The target is a bacterial DUF3253 domain-containing protein.

Target sequence: MPDDKIEIENINTPGRAGRVNRGKYLAMRDALLAVLPDRAPGLTVADAKQALLPRLPEELFPGGSTAGWWLKAVQLDLEAKGRIRRAALKPLHLYRVAD

Starting antibody Fv, with the heavy and light chains each numbered sequentially: VH: QVQLQQSDAELVKPGASVKISCKASGYDITEANMHWVKQKPEQGLEWIGYINPKNDYIKYNEKFKGKATLTADKSSSTAYMQLNSLTSEDSAVYFCKMQGGGYWGQGTTLTVSS VL: DIVMTQSQKFMSTSLGNRVSVTCKASQNIGGDVAWFQQKPGQSPKTLIYSASKRHSGVPDRFTGSGSGTDFTLTINNVQSEDLAEYFCQQYFDLPRTFGGGTKLEIK

Folding the sequences together gives this model.
């Protein structure tokens, strides 16, 4: 029986798992991973947000509402899981890593 | 040309500790996570954990917390895995693996025998 | 933990044939699957990532397919050097987990 929630971590608070809506998490995760380049330095967080907004299902993110919070939550979780990395630039850049 | 060169095979007694090294060349070790994987003969592969050498962020498989300790030395371009309180169940081949590049070390065979 | 199941432990085939190695995930993992080849006495080698993308230097006869829970590695025109064990791995969530492996024999 599928759970409507999913556990996420935050790279800044190791060992503290949160539970969030699975549908919204997966939609944002898919959108973020779709827009990030697969090599450094990647995109700024602002550019990634702008690029991913059109990919978010309207029924889950009406008018792009809450996208900022979900982007941050998913970013921190994917960093903890080793799926994205930061490049040491100003402003901060993100890129995705496979396997 | 990326290469991961692991330390030599180890034969040790139960209760001892070993430290396996993985020297990276051909890339900046801080630019990729380093994973460690255990393989026993006739058994599957198990993921131990990874370290991000840029900031020393580490994630362990819960099965290996307390057994394995991951470290990295940027100045020598070397990642390390220490295994503590060895038992015969720790006898295996251990690999380091560069994330995203598909490169694996050659493996280090650990034999724990009384 | 996400369980990756390779129900075929052994497969035998002849040169030139097409074989398919299957892998099933215990939950939806999108396309976050890699496939590895391990020849006897060697370390694993990455063949496929993102379910279907070939790693550089991997021959075109290796193809990956599937999404969600069901994944397949297909080897077309099997060659003698394809004697190996093949593993799938998910990287959707931690801990990363591997399938149990499928040993391919070439007659």
């Amino acid at each position: 029986m599928p759970d409507d929630k999913i556990e996420i971590e935050n790279i800044n608070t190791p060992g503290r798992a949160g539970r969030v809506n699975r549908g919204k998490y997966l939609a944002m995760r898919d959108a973020l991973l779709a827009v990030l380049p697969d090599r450094a330095p990647g995109l700024t967080v602002a550019d990634a947000k702008q690029a991913l907004l059109p990919r978010l299902p309207e029924e889950l993110f009406p008018g792009g509402s809450t996208a900022g919070w979900w982007l941050k939550a998913v970013q921190l979780d994917l960093e903890a899981k080793g799926r994205i990395r930061r490049a040491a630039l100003k402003p901060l850049h993100l890129y995705r890593v496979a396997d | 040309q990326v290469q991961l060169q692991q330390s030599d095979a180890e034969l040790v007694k139960p209760g001892a500790s070993v430290k396996i090294s993985c020297k990276a060349s051909g890339y900046d070790i801080t630019e990729a996570n380093m994973h460690w994987v255990k393989q026993k003969p006739e058994q599957g592969l198990e993921w131990i954990g990874y370290i991000n050498p840029k900031n020393d962020y580490i994630k362990y498989n819960e099965k290996f917390k307390g057994k394995a300790t991951l470290t990295a030395d940027k100045s020598s371009s070397t990642a390390y895995m220490q295994l503590n309180s060895l038992t015969s169940e720790d006898s295996a081949v251990y690999f380091c693996k560069m994330q995203g590049g598909g490169y694996w070390g050659q493996g280090t065979t650990l034999t724990v025998s009384s | 933990d996400i369980v990756m199941t390779q129900s075929q432990k052994f497969m035998s085939t002849s040169l030139g044939n097409r074989v398919s190695v299957t892998c099933k995930a215990s939950q939806n993992i999108g396309g976050d699957v890699a496939w590895f080849q391990q020849k006897p006495g060697q370390s694993p080698k990455t063949l496929i990532y993102s379910a279907s993308k070939r790693h550089s230097g991997v021959p075109d006869r290796f193809t990956g397919s599937g999404s969600g829970t069901d994944f397949t590695l297909t080897i077309n025109n099997v060659q003698s050097e394809d004697l190996a064990e093949y593993f799938c791995q998910q990287y959707f969530d931690l801990p990363r987990t591997f399938g149990g492996g499928t040993k391919l024999e070439i007659k």

All structures and binding changes here are computed predictions, and none is confirmed by measurement.

## Mutant 1

Is heavy Lys54Val + light Asp32Trp + light Arg96Tyr a gain-of-affinity combination? Heavy Lys54 sits near the like-charged target Arg85. Light Asp32 forms salt bridges with target Arg29 and Arg83, and light Arg96 hydrogen-bonds to the target Asp99 backbone.

Prediction: No, affinity drops sharply. Heavy Val54 only grazes Arg85, light Trp32 lies against target Leu33 and Arg96, and light Tyr96 bonds to the target backbone at Lys81 and Gly82. Losing the salt bridges to both arginines plausibly outweighs these contacts.

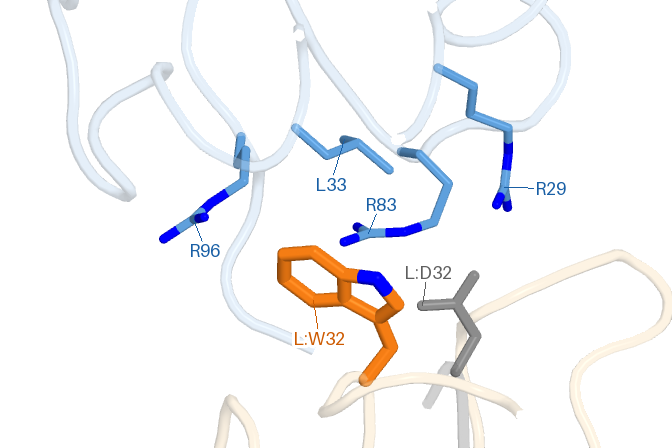
Light Asp32Trp near target Arg29, Leu33, Arg83 and Arg96, with the old side chain gray, the new one orange and target residues blue. Here and below, any dashes link polar atoms that lie close in one sampled model; only those that persist from model to model count as bonds in the text.

## Mutant 2

What's heavy Asn52Glu + Gly100Ile likely to do to binding? Asn52 hydrogen-bonds to target Arg85, and the Gly100 backbone to target Asp99.

Prediction: Likely diminish it greatly. The complex cannot be modelled reliably, so contacts offer no explanation. Crowding where glycine had no side chain is one possibility.

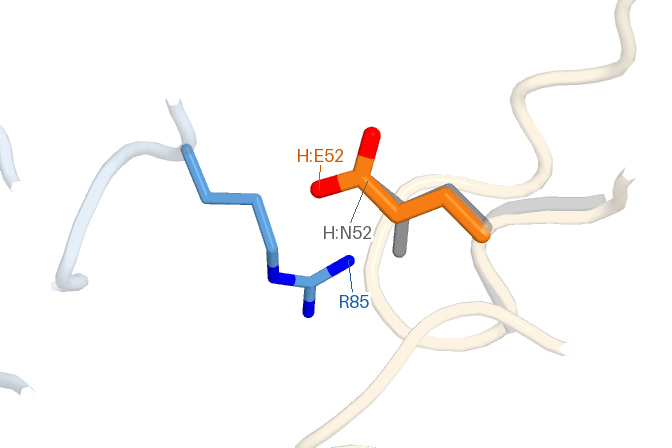
Heavy Asn52Glu beside target Arg85, with the mutant overlaid on the parent's pose.

## Mutant 3

Would heavy Asn33Asp + Gly100Tyr compromise the hold on the target? Asn33 hydrogen-bonds to target Arg85, while the Gly100 backbone reaches target Asp99.

Prediction: Yes, probably severely. Heavy Asp33 gains a salt bridge to Arg85, but Tyr100 only brushes the target, and both it and light Arg96 lack the parent's bonds to Asp99. The bulky ring may disturb the fit around the target's C-terminus.

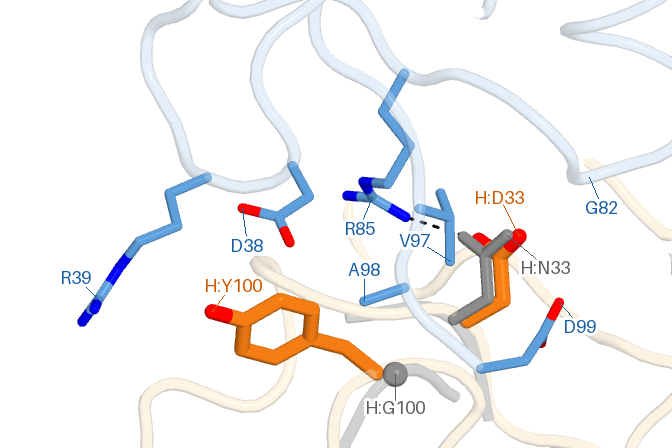
Heavy Asn33Asp + Gly100Tyr with target Arg85, Val97, Ala98 and Asp99.

## Mutant 4

How does light Asp32Lys + Leu94Ile change affinity? Asp32 pairs with target Arg29 and Arg83, and Leu94 rests against target Lys81.

Prediction: It probably lowers it substantially. Ile94 keeps the Lys81 contact, whereas Lys32 puts a positive charge beside target Arg83 and Arg96. Trading attraction for repulsion is the likelier cause.

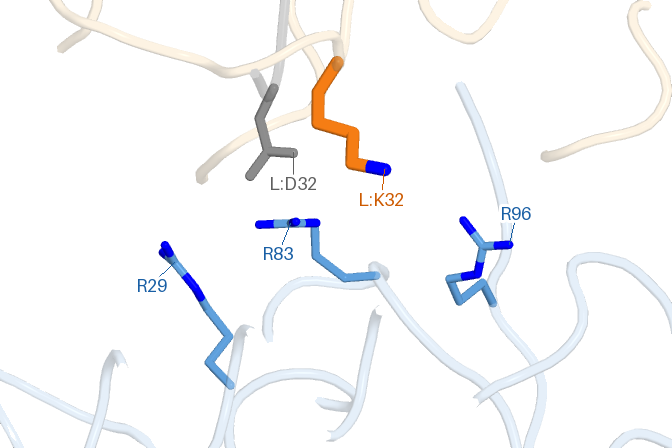
Light Asp32Lys among target Arg29, Arg83 and Arg96.

## Mutant 5

Does heavy Gln99Ala + light Asp93Trp bring a gain in affinity? Heavy Gln99 bonds to the target Gly82 backbone and touches target Val97 and Asp99. Light Asp93 forms a salt bridge with target Lys81.

Prediction: No, it reduces affinity. Light Trp93 meets target Ile6, Tyr25 and Lys81, but heavy Ala99 hardly reaches the target, and heavy Gly100 and light Arg96 lose their bonds to Asp99. Removing the glutamine may loosen this polar network.

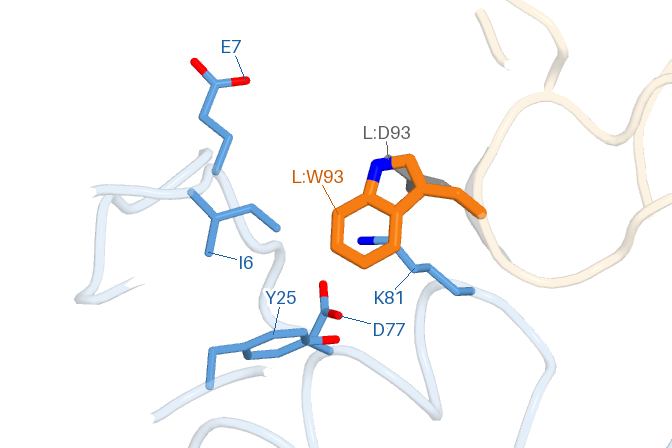
Light Asp93Trp near target Ile6, Tyr25 and Lys81.

## Mutant 6

What's heavy Asp28Thr + heavy Asn55Gln + light Phe92Trp likely to do to binding? Neither heavy residue has a lasting target contact, and light Phe92 leans on target Leu26 and Arg29.

Prediction: Likely enhance it, making this the new parent. Light Trp92 keeps both contacts and adds a backbone hydrogen bond to Arg29. Heavy Gln55 reaches target Ile11 and Arg86, while heavy Thr28 makes no stable contact. Light Gln89 and Arg96 gain side-chain bonds to target Asp99. Broader contact may help, though no single substitution can be credited.

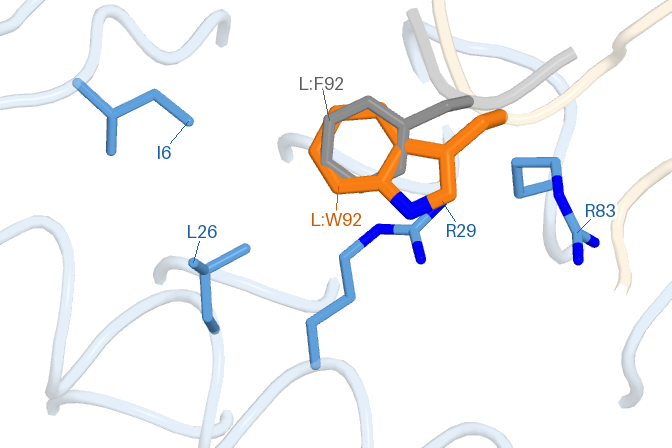
Light Phe92Trp beside target Leu26 and Arg29.

## Mutant 7

Would light Asp93Asn + Leu94Thr loosen the binder's grip? Both residues touch target Lys81, and Asp93 forms a salt bridge with it.

Prediction: Unlikely; the grip probably tightens, and both substitutions join the parent. Asn93 and Thr94 still lie against Lys81, without the salt bridge. That ion pair appears dispensable, but the contacts do not explain the gain.

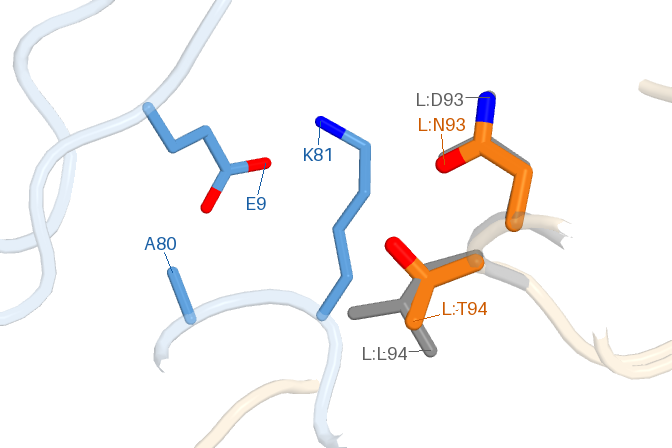
Light Asp93Asn + Leu94Thr around target Lys81.

## Mutant 8

How does heavy Ala32Gly + Asn52Pro affect affinity? Ala32 skims target Arg85, and Asn52 hydrogen-bonds to it.

Prediction: It probably falls a long way. Gly32 remains marginal, Pro52 makes no lasting contact, and the heavy Thr30 backbone also loses its bond to Arg85. Proline cannot replace the amide's hydrogen bonding and may reshape CDR-H2.

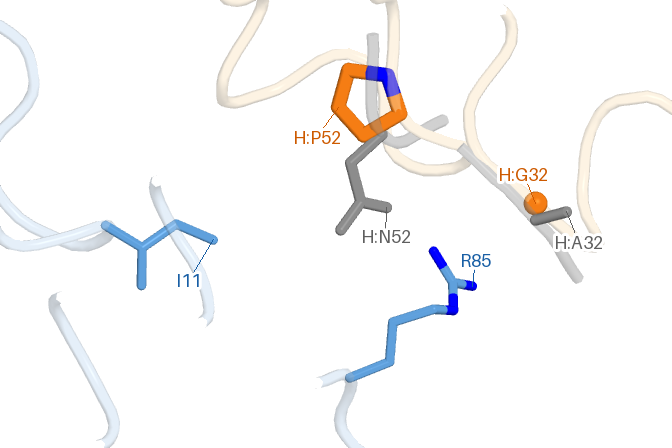
Heavy Ala32Gly + Asn52Pro near target Ile11 and Arg85.

## Mutant 9

Is heavy Asn52Ile + Tyr57Met a gain-of-affinity pair? Asn52 bonds to target Arg85. In the current parent, Tyr57 hydrogen-bonds to target Glu9 and covers target Ile11, Pro14 and Ala80.

Prediction: No, affinity is greatly reduced. Met57 preserves the nonpolar contacts but not the Glu9 bond, and Ile52 merely grazes Arg85. Hydrophobic bulk seems a poor replacement for these polar groups.

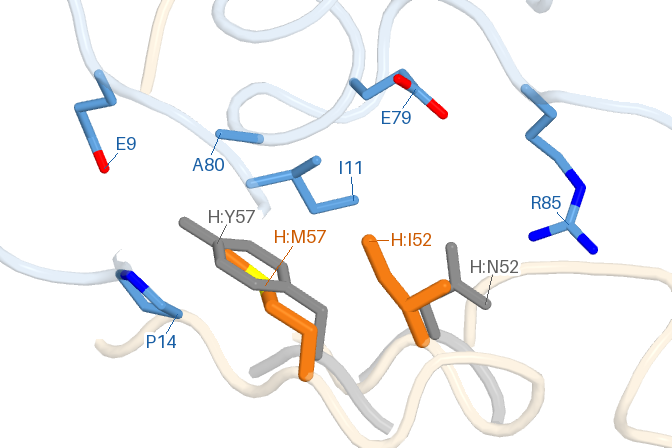
Heavy Asn52Ile + Tyr57Met with target Glu9, Ile11, Pro14, Ala80 and Arg85.

## Mutant 10

What's heavy Lys59Tyr + heavy Gly100Leu + light Arg96Tyr likely to do to binding? Heavy Lys59 forms a salt bridge with target Glu9, heavy Gly100 skims target Ala98 and Asp99, and light Arg96 bonds to the target Lys81 backbone.

Prediction: Likely diminish it. Light Tyr96 keeps that bond, but heavy Tyr59 touches Glu9 without charge pairing. Heavy Leu100 makes only slight contacts, and neighbouring Gln99 loses its bonds to the target Gly82 and Ala98 backbones. The lost salt bridge and crowding in CDR-H3 could both contribute.

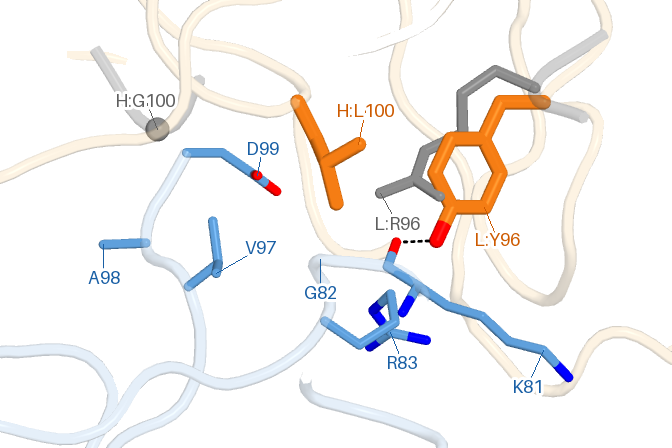
Heavy Gly100Leu + light Arg96Tyr near target Lys81, Gly82 and Asp99.

## Mutant 11

Would heavy Thr30Asp + Ala32Gln + Tyr57Trp compromise the hold? The Thr30 backbone bonds to target Arg85, which Ala32 brushes. Tyr57 bonds to target Glu9 and covers target Ile11, Pro14 and Ala80.

Prediction: Yes, likely by a large margin. Asp30 and Gln32 keep the old contacts, and Trp57 exchanges the Glu9 bond for one to the Ala80 backbone. The missing hydroxyl may matter, but such modest contact changes do not fully explain the loss.

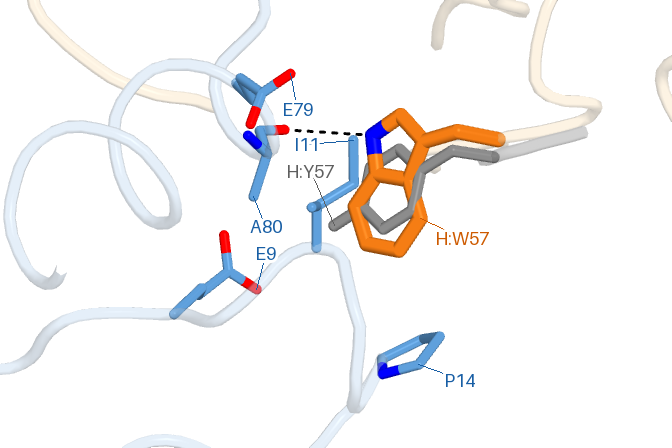
Heavy Tyr57Trp with target Glu9, Ile11, Pro14 and Ala80.

## Mutant 12

How does heavy Tyr50Leu + light Trp92Asp change affinity? Heavy Tyr50 bonds to the target backbone at Glu79, Ala80 and Gly82. Light Trp92 rests on target Leu26 and Arg29, with a backbone bond to the latter.

Prediction: It probably stays about the same, and the parent is retained. Heavy Leu50 loses the hydrogen bonds, while light Asp92 gains a salt bridge to Arg29 and a backbone bond to target Arg83. The changes may offset each other, or each may matter little.

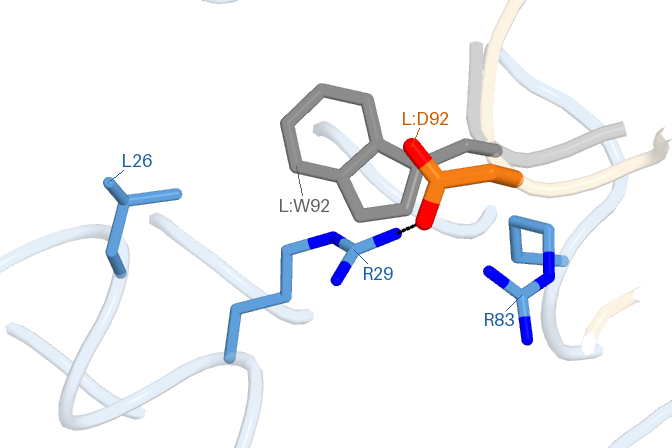
Light Trp92Asp beside target Leu26, Arg29 and Arg83.

## Mutant 13

Does heavy Lys54Leu + light Asp32Glu bring a gain in affinity? Heavy Lys54 grazes target Arg85 and Ala88. In this parent, light Asp32 pairs only with target Arg83.

Prediction: Yes, affinity improves, and this mutant becomes the parent. Light Glu32 forms salt bridges with both target Arg29 and Arg83, and heavy Leu54 settles against target Arg86. The longer acid plausibly spans the arginines better, and leucine removes a positive charge from basic surroundings. Their separate shares are unknown.

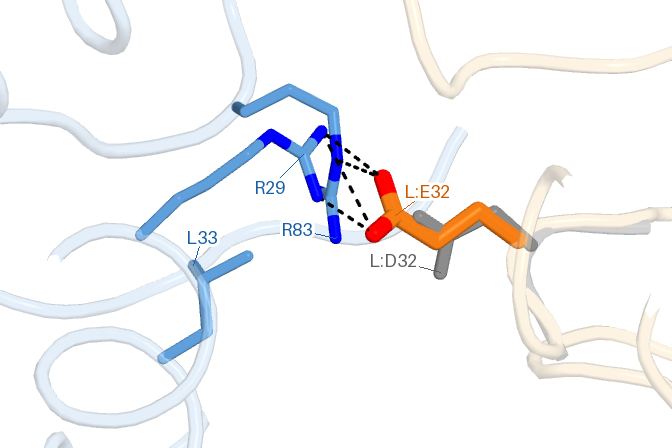
Light Asp32Glu with target Arg29 and Arg83.

## Mutant 14

What's heavy Tyr57His + heavy Gly100Phe + light Arg96His likely to do to binding? Heavy Tyr57 bonds to target Glu9 and covers Ile11, Pro14 and Ala80, and heavy Gly100 shares a backbone bond with target Ala98. Light Arg96 pairs with target Asp99 and bonds to the target backbone at Lys81 and Gly82.

Prediction: Likely diminish it greatly. Heavy His57 loses Glu9 and Pro14, heavy Phe100 finds no stable contact, and light His96 only brushes Lys81. Heavy Lys97 and Gln99 also lose their bonds to Asp99, suggesting that the network holding the target's tail comes apart.

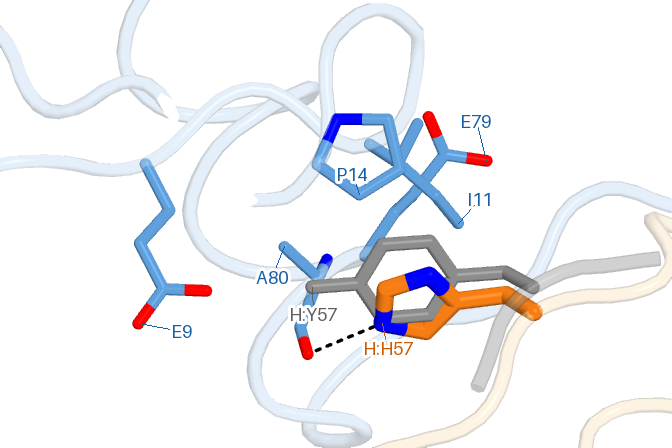
Heavy Tyr57His near target Glu9, Ile11, Pro14 and Ala80.

## Mutant 15

Would heavy Thr30Lys + heavy Asn33Leu + light Arg96Asn weaken the hold? The heavy Thr30 backbone and heavy Asn33 bond to target Arg85. Light Arg96 links target Lys81, Gly82 and Asp99.

Prediction: Yes, probably severely. Heavy Lys30 and light Asn96 have no lasting contacts, heavy Leu33 touches target Gly82 instead of Arg85, and heavy Asn52 loses Arg85 too. Disrupting two polar anchors at once is the likely cost.

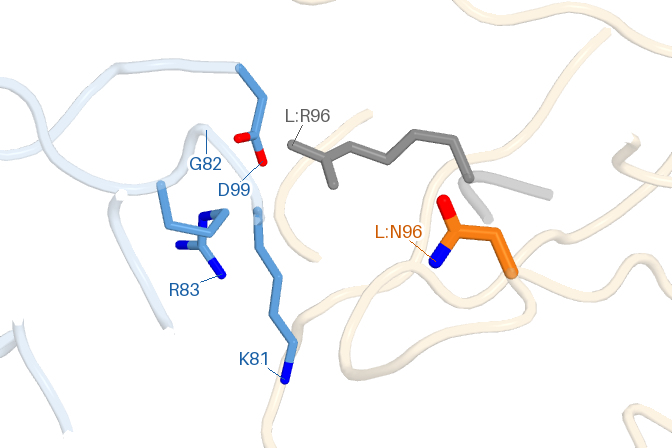
Light Arg96Asn with target Lys81, Gly82 and Asp99.

## Mutant 16

How does heavy Tyr50Leu + light Tyr49Pro change affinity? Heavy Tyr50 bonds to the target backbone at Glu79, Ala80 and Gly82. Light Tyr49, a framework residue, lies against target Ala98.

Prediction: It is probably little changed, so the parent stays. Both replacements make only faint contact, while heavy Tyr57 and Gln99 gain bonds to the target backbone and light Lys53 pairs with target Asp38. Together with mutant 12, this suggests that heavy Tyr50 is replaceable despite its hydrogen bonds.

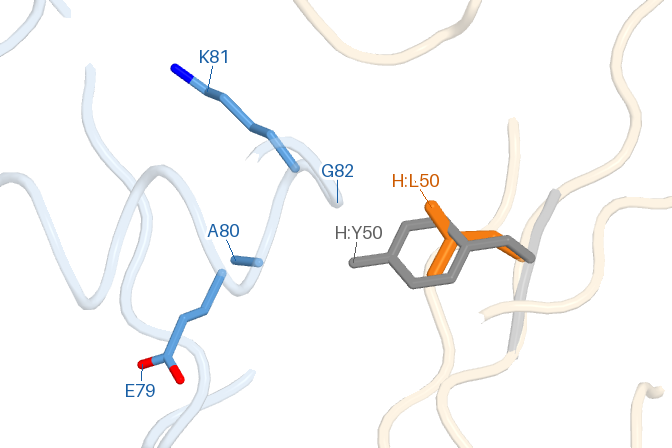
Heavy Tyr50Leu beside target Glu79, Ala80, Lys81 and Gly82.

## Mutant 17

Is heavy Asn33Tyr + Lys59Arg a gain-of-affinity pair? Asn33 hydrogen-bonds to target Arg85, and Lys59 forms a salt bridge with target Glu9.

Prediction: No, affinity drops sharply. Arg59 preserves the salt bridge. Tyr33 lies against Arg85 without bonding to it and takes over heavy Tyr50's bond to the target Glu79 backbone. The ring is the likelier culprit, perhaps too large for this site.

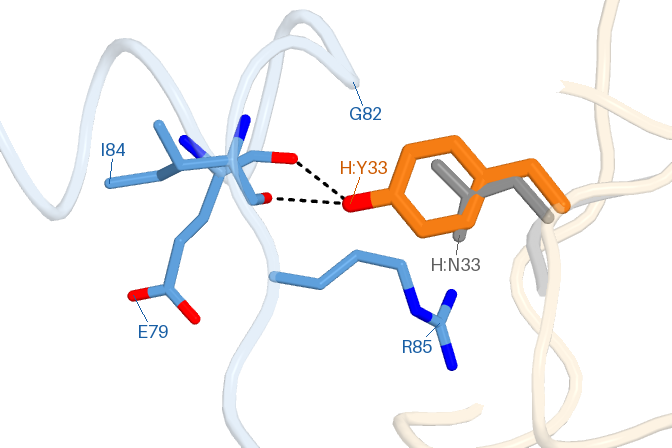
Heavy Asn33Tyr near target Glu79, Gly82 and Arg85.

## What the predictions favor

The best design is mutant 13, predicted to bind far better than the start, with a confidently modelled interface. It carries heavy Asp28Thr + Lys54Leu + Asn55Gln and light Asp32Glu + Phe92Trp + Asp93Asn + Leu94Thr.

Final sequence: VH: QVQLQQSDAELVKPGASVKISCKASGYTITEANMHWVKQKPEQGLEWIGYINPLQDYIKYNEKFKGKATLTADKSSSTAYMQLNSLTSEDSAVYFCKMQGGGYWGQGTTLTVSS VL: DIVMTQSQKFMSTSLGNRVSVTCKASQNIGGEVAWFQQKPGQSPKTLIYSASKRHSGVPDRFTGSGSGTDFTLTINNVQSEDLAEYFCQQYWNTPRTFGGGTKLEIK

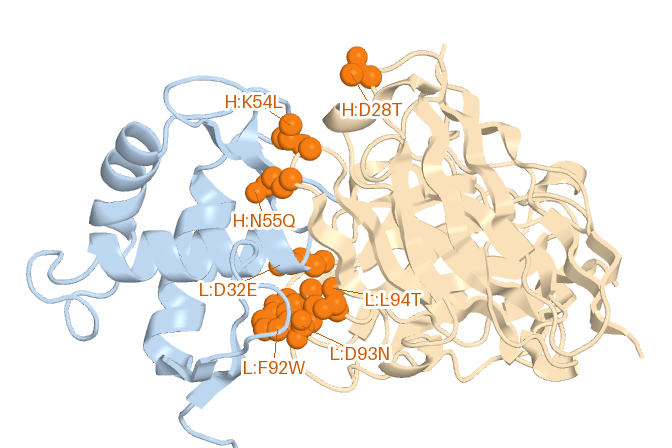
The final complex, with the target pale blue, the binder pale orange and side chains that differ from the start as orange spheres.

Every mutant combines substitutions, so preferences at single positions are inferences. Against target Arg29 and Arg83, the predictions favor an acid at light 32, with glutamate in the best design. Tryptophan at light 92 suits the neighbouring Leu26 and Arg29, though aspartate is tolerated in one pairing. Target Arg85 appears to want the small amides of heavy Asn33 and Asn52, while target Arg86 accepts uncharged heavy Leu54 and Gln55.

Around the target's C-terminal Asp99, the predictions favor light Arg96, heavy Gln99 and a glycine at heavy 100. Near target Glu9, they favor a positive charge at heavy 59 and a tyrosine at heavy 57, which also covers the nonpolar Ile11, Pro14 and Ala80. Neutral polar residues at light 93 and 94 suffice beside target Lys81, and heavy 50 and light 49 appear more forgiving.

The changes to avoid, on these predictions, are a positive or bulky aromatic residue at light 32, bulk at heavy 100, and substitutions that give up the polar bonds of heavy Asn33, Asn52 and Tyr57 or light Arg96.